# Substitutions in a minibinder designed against an HxlR family regulator

The target was a bacterial transcriptional regulator of the HxlR family, possibly a single domain of the full protein. Its binding site was a largely nonpolar, mostly helical surface with charged residues at the margins. The binder had 75 residues and met this surface with two helices.

Target sequence: MACPTRELLDRVGSKWTVMIVLLLADLGERRFGELRRRMPGVSQKMLTQTLRQLQDDGLVSRRVEPSSPPAVHYELTRLGGTLVGPLRALKQWAEDNMTQVKAAGGSA

Starting binder sequence: MSKRELFKQGKEIAKEAQKQMENLIEKEAEAVAHDHDHDHDHERLAALERLRNFVRRFFGELYDWFDYLIENAKN

Folding the sequences together gives this model.
């Protein structure tokens, strides 16, 4: 789903990292496929690499549910959850203003 | 508020967000250092330094984007 925050970050090379963190903060624990469906345009390779980097940096934890086939879940760690707060102000600004700015530019 | 003023406001919010994130990372690094109990303290601190570097790179790119938006805003 395109959203004002995604539109703001579209020109930032590490946008997927921040988008994943914000999605997990809003939605809670999610499977890989659910994250991918919420991030149109991300490749499976890019999502896998980004989640691994987030895990290595201590922001995301990966949990394997023992099932057939195994289900893999991702959620924010305590540190990841703590770092979301400062990003919410930026997210809120984008939600309040980017749609209005785009609408004004595209009004017809 | 003009688009130019709006984008300047967004950039200031981003600067504050970066400051707060770096402060939180520093607090976590301080907590790791004062714990004194893990063989992996160096690894944890290195991960926090990588995170700090990521934050600086992310916001730097974001500031470049805001500067582009501000420069190209028509009143």

All structures and effects were computed, and none was measured by experiment.

In the starting model, binder helix 1 ran along the target from Val101 and Trp93 past Pro86 to Leu79. Helix 2 covered target Asp57, Leu59 and the stretch from Leu8 to Val18. Each variant was made from, and compared with, the best design at that point, termed the incumbent.

## L6E and F66L

For the binder carrying L6E and F66L, predicted association was strongly disfavored relative to the starting design. Binder Leu6 in helix 1 and Phe66 in helix 2 had both rested against target Trp93, also reaching Asn97 and Leu8, respectively. The variant could not be placed reliably. Either a charge beside the tryptophan or the loss of an aromatic ring may have been responsible.

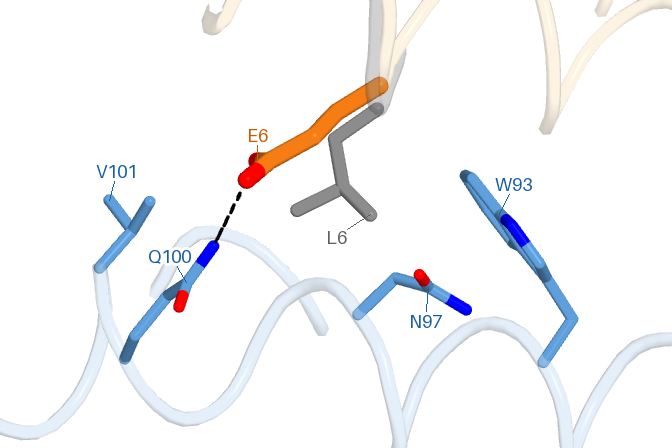
L6E near target Trp93, Asn97, Gln100 and Val101, with the old side chain in gray, the new one in orange and target residues in blue. These views use one predicted model apiece and draw its polar contacts as dashes; the text goes by what most predictions agree on, which may be fewer bonds.

## E28Q and L62I

Relative to the incumbent, E28Q with L62I gave a much poorer predicted binder. In helix 1, Glu28 had formed a salt bridge with target Arg78 and touched Leu79, whereas neutral Gln28 made no stable contact. In helix 2, Ile62 retained target Val12 but lost Leu8, and binder Trp65 lost its hydrogen bond to the Leu8 backbone. The two effects could not be separated.

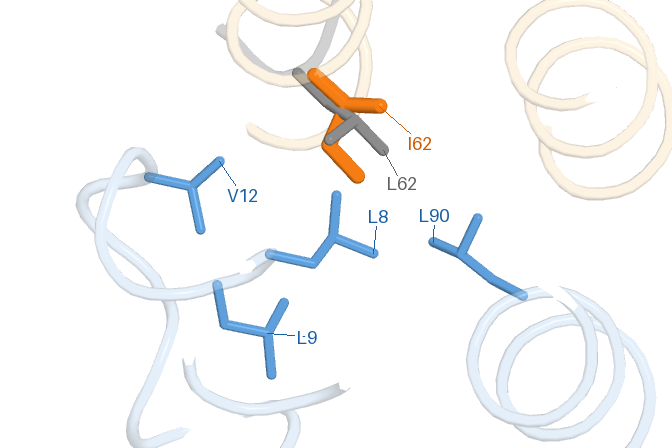
L62I beside target Leu8, Leu9, Val12 and Leu90.

## Q9M

The Q9M variant's predicted affinity sank far below that of the incumbent. Binder Gln9 had both lain against target Trp93 and hydrogen-bonded to it, and with methionine no dependable binding mode emerged. Methionine offers similar length but no amide, which suggested that the polar interaction mattered.

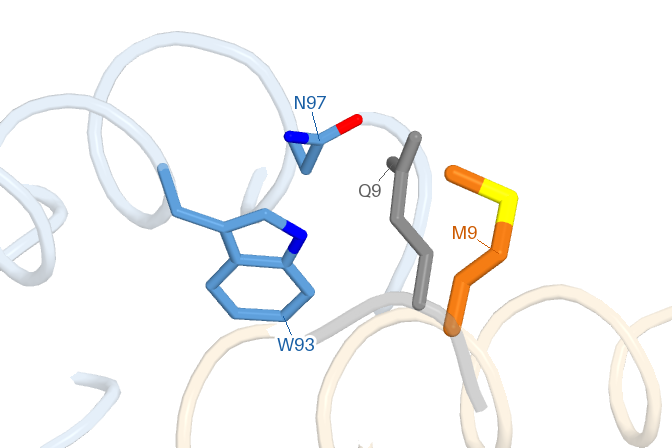
Q9M near target Trp93 and Asn97.

## L6I

Carrying L6I, the binder was improved in modelled binding and became the incumbent. Ile6 kept the contacts of Leu6 with target Trp93 and Asn97, and its backbone gained a hydrogen bond to Trp93. Branching closer to the main chain may have seated this end of helix 1 more favorably.

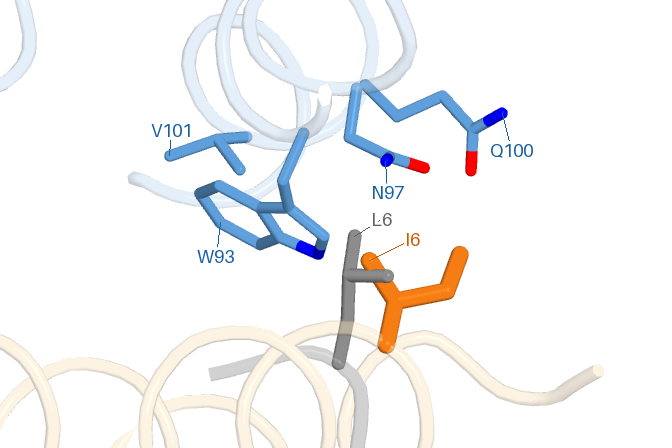
L6I beside target Trp93, Asn97, Gln100 and Val101.

## A14V and Q20M

The computed binding outlook for A14V with Q20M was negative, and the incumbent was retained. Binder position 14 only grazed target Leu90 as either residue, and Met20 met Pro86 as Gln20 had. Further along helix 1, Met21 exchanged target Leu87 for Thr82, and Leu24 lost Leu83 and Pro86. The added nonpolar bulk may have shifted the helix without finding new partners of its own.

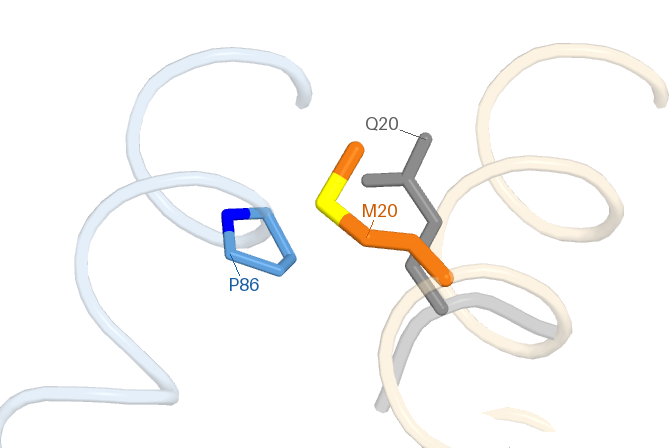
Q20M next to target Pro86.

## G10M and F58M

In the presence of G10M and F58M, predicted binding appeared greatly diminished. Binder Gly10 had lain just within reach of target Leu90 and Trp93, while Phe58 in helix 2 had covered Leu9, Val12 and Val18. The variant's position on the target was uncertain. Crowding at position 10, loss of the ring at 58, or both could account for this.

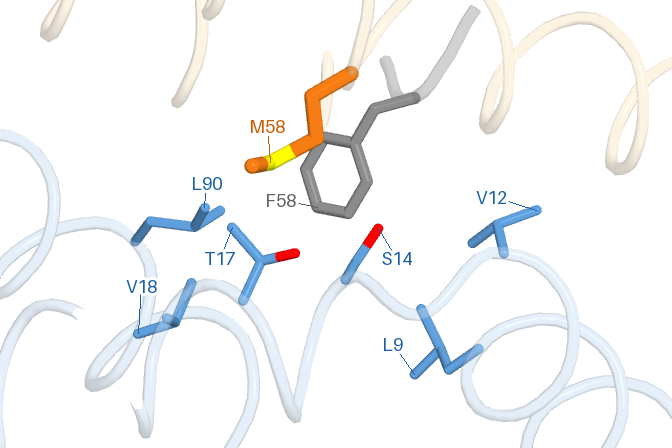
F58M among target Leu9, Val12, Ser14, Thr17, Val18 and Leu90.

## I6L and F58L

With I6L and F58L, modelled association was heavily disfavored relative to the incumbent. Restoring binder Leu6 removed the backbone hydrogen bond to target Trp93. Leu58 kept Val18 but no longer reached target Leu9 or Val12. The reversion undid an earlier gain, and the smaller residue at 58 plausibly added to the penalty.

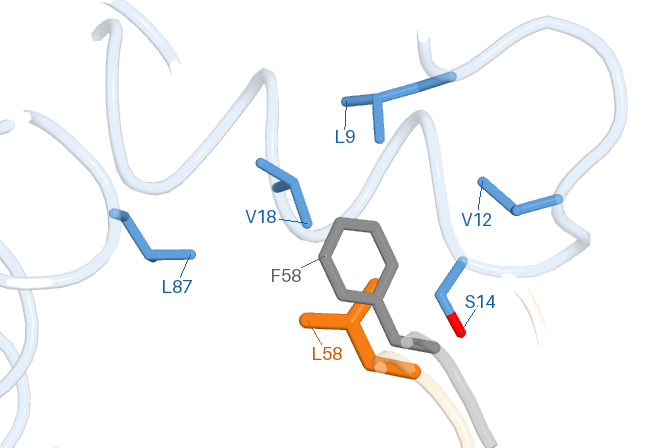
F58L among target Leu9, Val12, Ser14, Val18 and Leu87.

## I6K and W65F

Together, I6K and W65F made a poorer predicted binder than the incumbent. Binder Lys6 kept the backbone hydrogen bond to target Trp93 and formed one with Gln100, but gave up the packing against Trp93 and Asn97. In helix 2, Phe65 still met target Leu8 and Arg11 but lacked the indole NH needed to bond to the Leu8 backbone. The new polar contact apparently did not offset these losses.

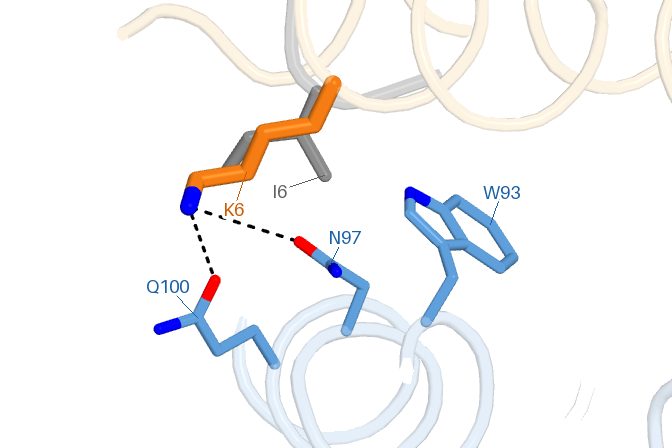
I6K near target Trp93, Asn97 and Gln100.

## I13W

The expected affinity of the I13W variant fell well below that of the incumbent. Binder Ile13 had nestled among target Ala89, Leu90 and Trp93, and the variant yielded no trustworthy complex. An indole was probably too large for this space against the target helix.

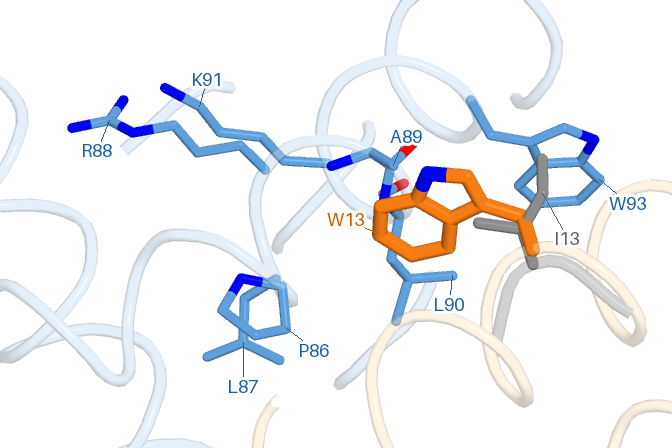
I13W, with the variant laid onto the earlier design's pose, near target Pro86, Leu87, Ala89, Leu90 and Trp93.

## I13V and L24I

With I13V and L24I, the binder showed improved predicted binding and replaced the incumbent. Val13 retained target Ala89, Leu90 and Trp93, and Ile24, further along helix 1, retained Thr82, Leu83 and Pro86. Binder Leu62 newly reached target Leu90, perhaps because the helices settled closer. The unchanged partners at the substituted positions did not explain the gain or assign it to either substitution.

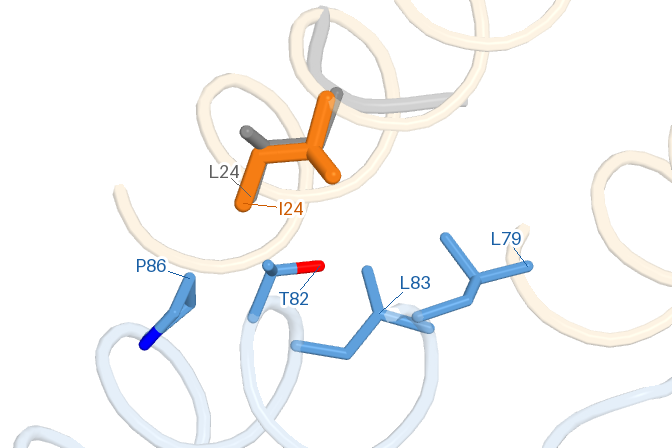
L24I beside target Leu79, Thr82, Leu83 and Pro86.

## W65Y

The modelled outlook for W65Y was about neutral, so the incumbent was kept. Binder Tyr65 lay against target Leu8 and Arg11 as Trp65 had, but without the hydrogen bond to the Leu8 backbone. That bond therefore seemed dispensable when an aromatic ring remained. By extension, I6K was the likelier, though unproven, source of the decline seen alongside W65F.

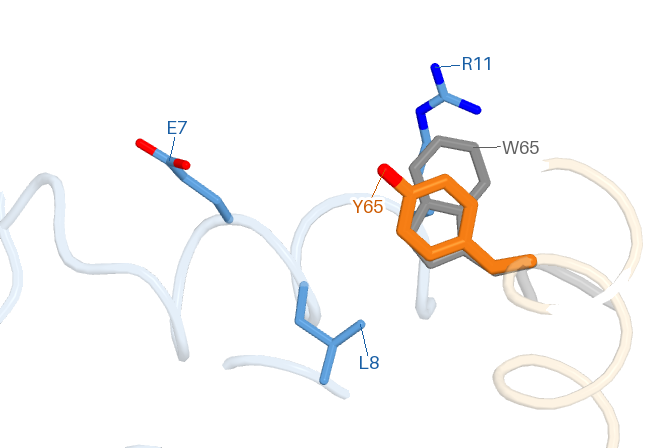
W65Y near target Glu7, Leu8 and Arg11.

## F66H

In the presence of F66H, computed binding appeared sharply reduced. Binder Phe66 had bridged target Leu8 and Trp93, whereas His66 only brushed them, and binder Ile24 also lost target Pro86. The smaller, more polar imidazole seemed a poor match for this hydrophobic gap, in keeping with the earlier variant containing F66L.

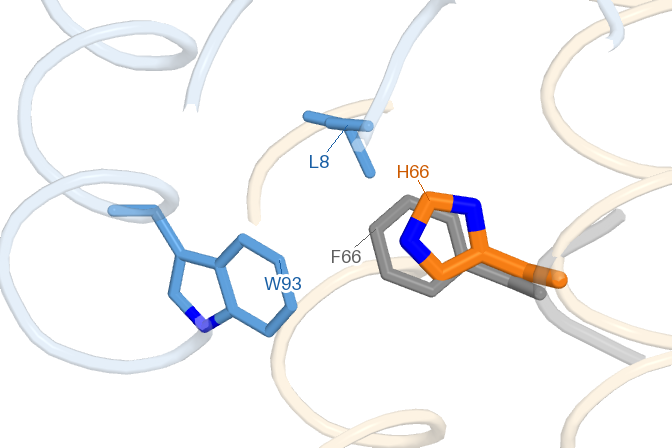
F66H with target Leu8 and Trp93.

## E28H and L51I

For the binder carrying E28H and L51I, predicted association was favored over the incumbent, and both substitutions were carried forward. His28 gave up the salt bridge with target Arg78, but kept Leu79 and hydrogen-bonded to Thr82. In helix 2, Ile51 kept target Leu59 and exchanged Leu83 for Asp57, while binder Leu48 and Phe54 picked up Leu79 and Val18, respectively. Neither substitution could be credited alone, but the salt bridge evidently was not essential in this combination.

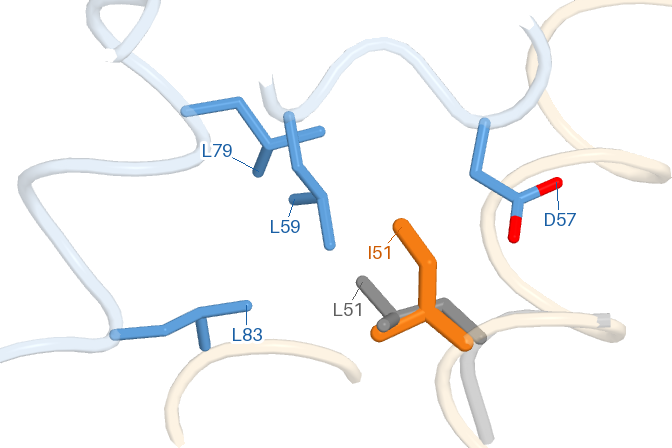
L51I among target Asp57, Leu59, Leu79 and Leu83.

## F54M and F58Y

Relative to the incumbent, F54M with F58Y produced a weaker predicted binder. Binder Phe54 had spanned target Ser14, Thr17 and Val18, of which Met54 kept only Thr17. Tyr58 held Val12 and Val18 and gained Ser14, but lost target Leu9 and Leu90. Its hydroxyl may have turned the ring away from the leucines, although the reduced coverage at 54 was an equally plausible cause.

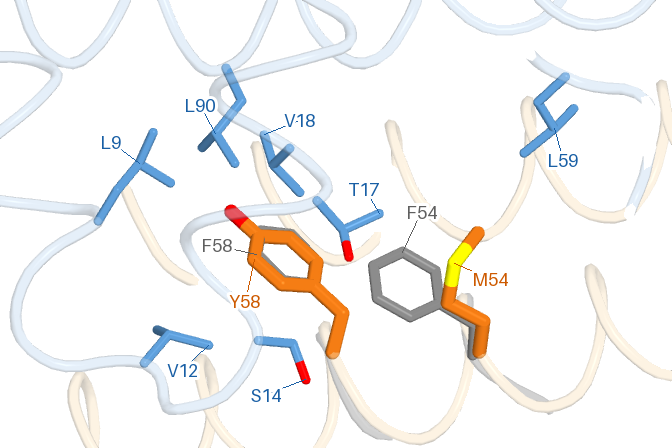
F58Y and F54M among target Leu9, Val12, Ser14, Thr17, Val18, Leu59 and Leu90.

## M21A and F58L

The modelled affinity of the variant with M21A and F58L dropped far below that of the incumbent. In helix 1, Ala21 kept target Pro86 but could not reach Leu83 or Leu87 as methionine had. Binder Leu58 retained target Val12 and Val18 but lost Leu9 and Leu90. Shortening both side chains probably left the middle of the interface underfilled.

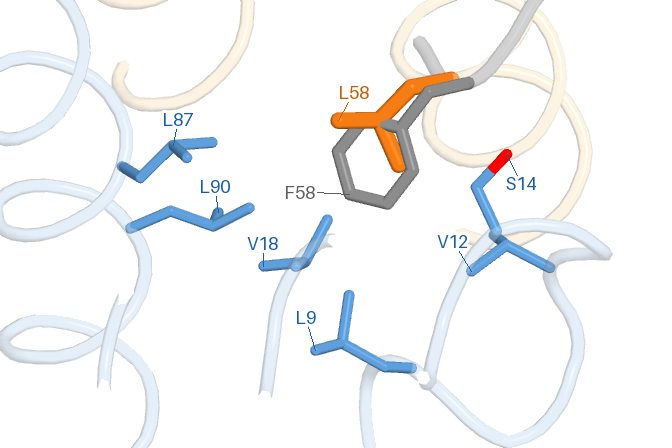
F58L among target Leu9, Val12, Ser14, Val18, Leu87 and Leu90.

## G10L

Carrying G10L, the binder was severely impaired in predicted binding. Binder Gly10 had made only a glancing contact with target Trp93, and the leucine variant had no well-defined placement. As with the variant containing G10M, this suggested that the helices passed too closely here to admit a large side chain.

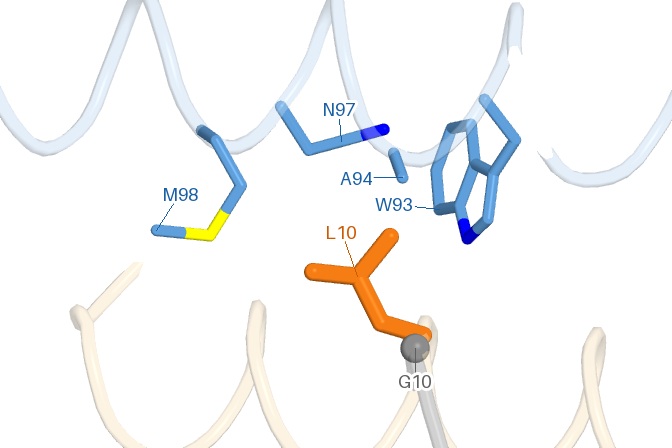
G10L near target Trp93, Ala94, Asn97 and Met98.

## V13L and F66A

The computed outlook for V13L with F66A was strongly negative. In the incumbent, binder Val13 touched target Trp93, and Phe66 contacted both Trp93 and Leu8. No reliable arrangement was found for the variant. Alanine removed a ring that F66H had already implicated, and leucine may have fitted position 13 less well than the β-branched residues, but its effect was not isolated.

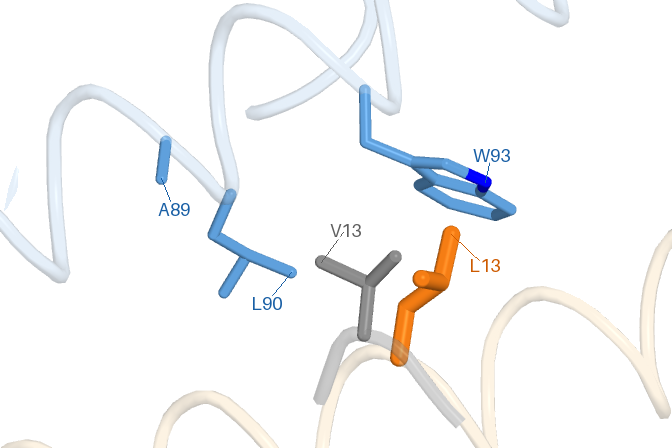
V13L near target Ala89, Leu90 and Trp93.

## Final design and interface preferences

The best design carried L6I, I13V, L24I, E28H and L51I. Its predicted binding was far better than that of the starting design, and its interface was modelled with confidence.

Final binder sequence: MSKREIFKQGKEVAKEAQKQMENIIEKHAEAVAHDHDHDHDHERLAALERIRNFVRRFFGELYDWFDYLIENAKN

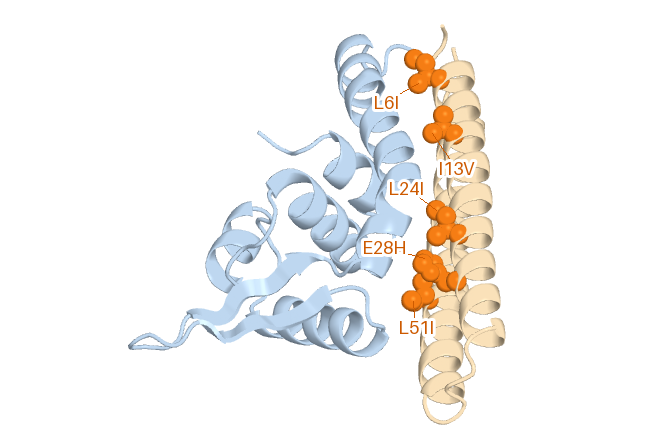
The final complex, with the target in pale blue, the binder in pale orange and side chains that differ from the start as orange spheres.

The predictions favored a close fit around target Trp93. On the binder, this meant isoleucine at 6, a hydrogen-bonding glutamine at 9, glycine at 10, a compact β-branched residue at 13 and phenylalanine at 66. Large side chains at 10 or 13, methionine at 9 and histidine at 66 were strongly disfavored. Charge at 6 also fared badly, though only in paired substitutions.

Across the nonpolar middle of the site, the favored binder kept Met21 against target Leu83 and Leu87, and Phe54, Phe58 and Leu62 over the patch formed by target Leu8, Leu9, Val12, Val18 and Leu90. Every variant replacing one of these was predicted to bind less well, although each carried a second substitution. Binder position 65 accepted either tryptophan or tyrosine.

Toward the other end of the site, the predictions favored binder Ile24 and Ile51, with His28 bonded to target Thr82, each introduced as part of a pair. Binder Arg50 formed a salt bridge with target Asp57 but was never varied. Overall, the modelled gains came with modest changes in side-chain shape, while added bulk on helix 1 and the removal of phenylalanines from helix 2 were the changes to avoid.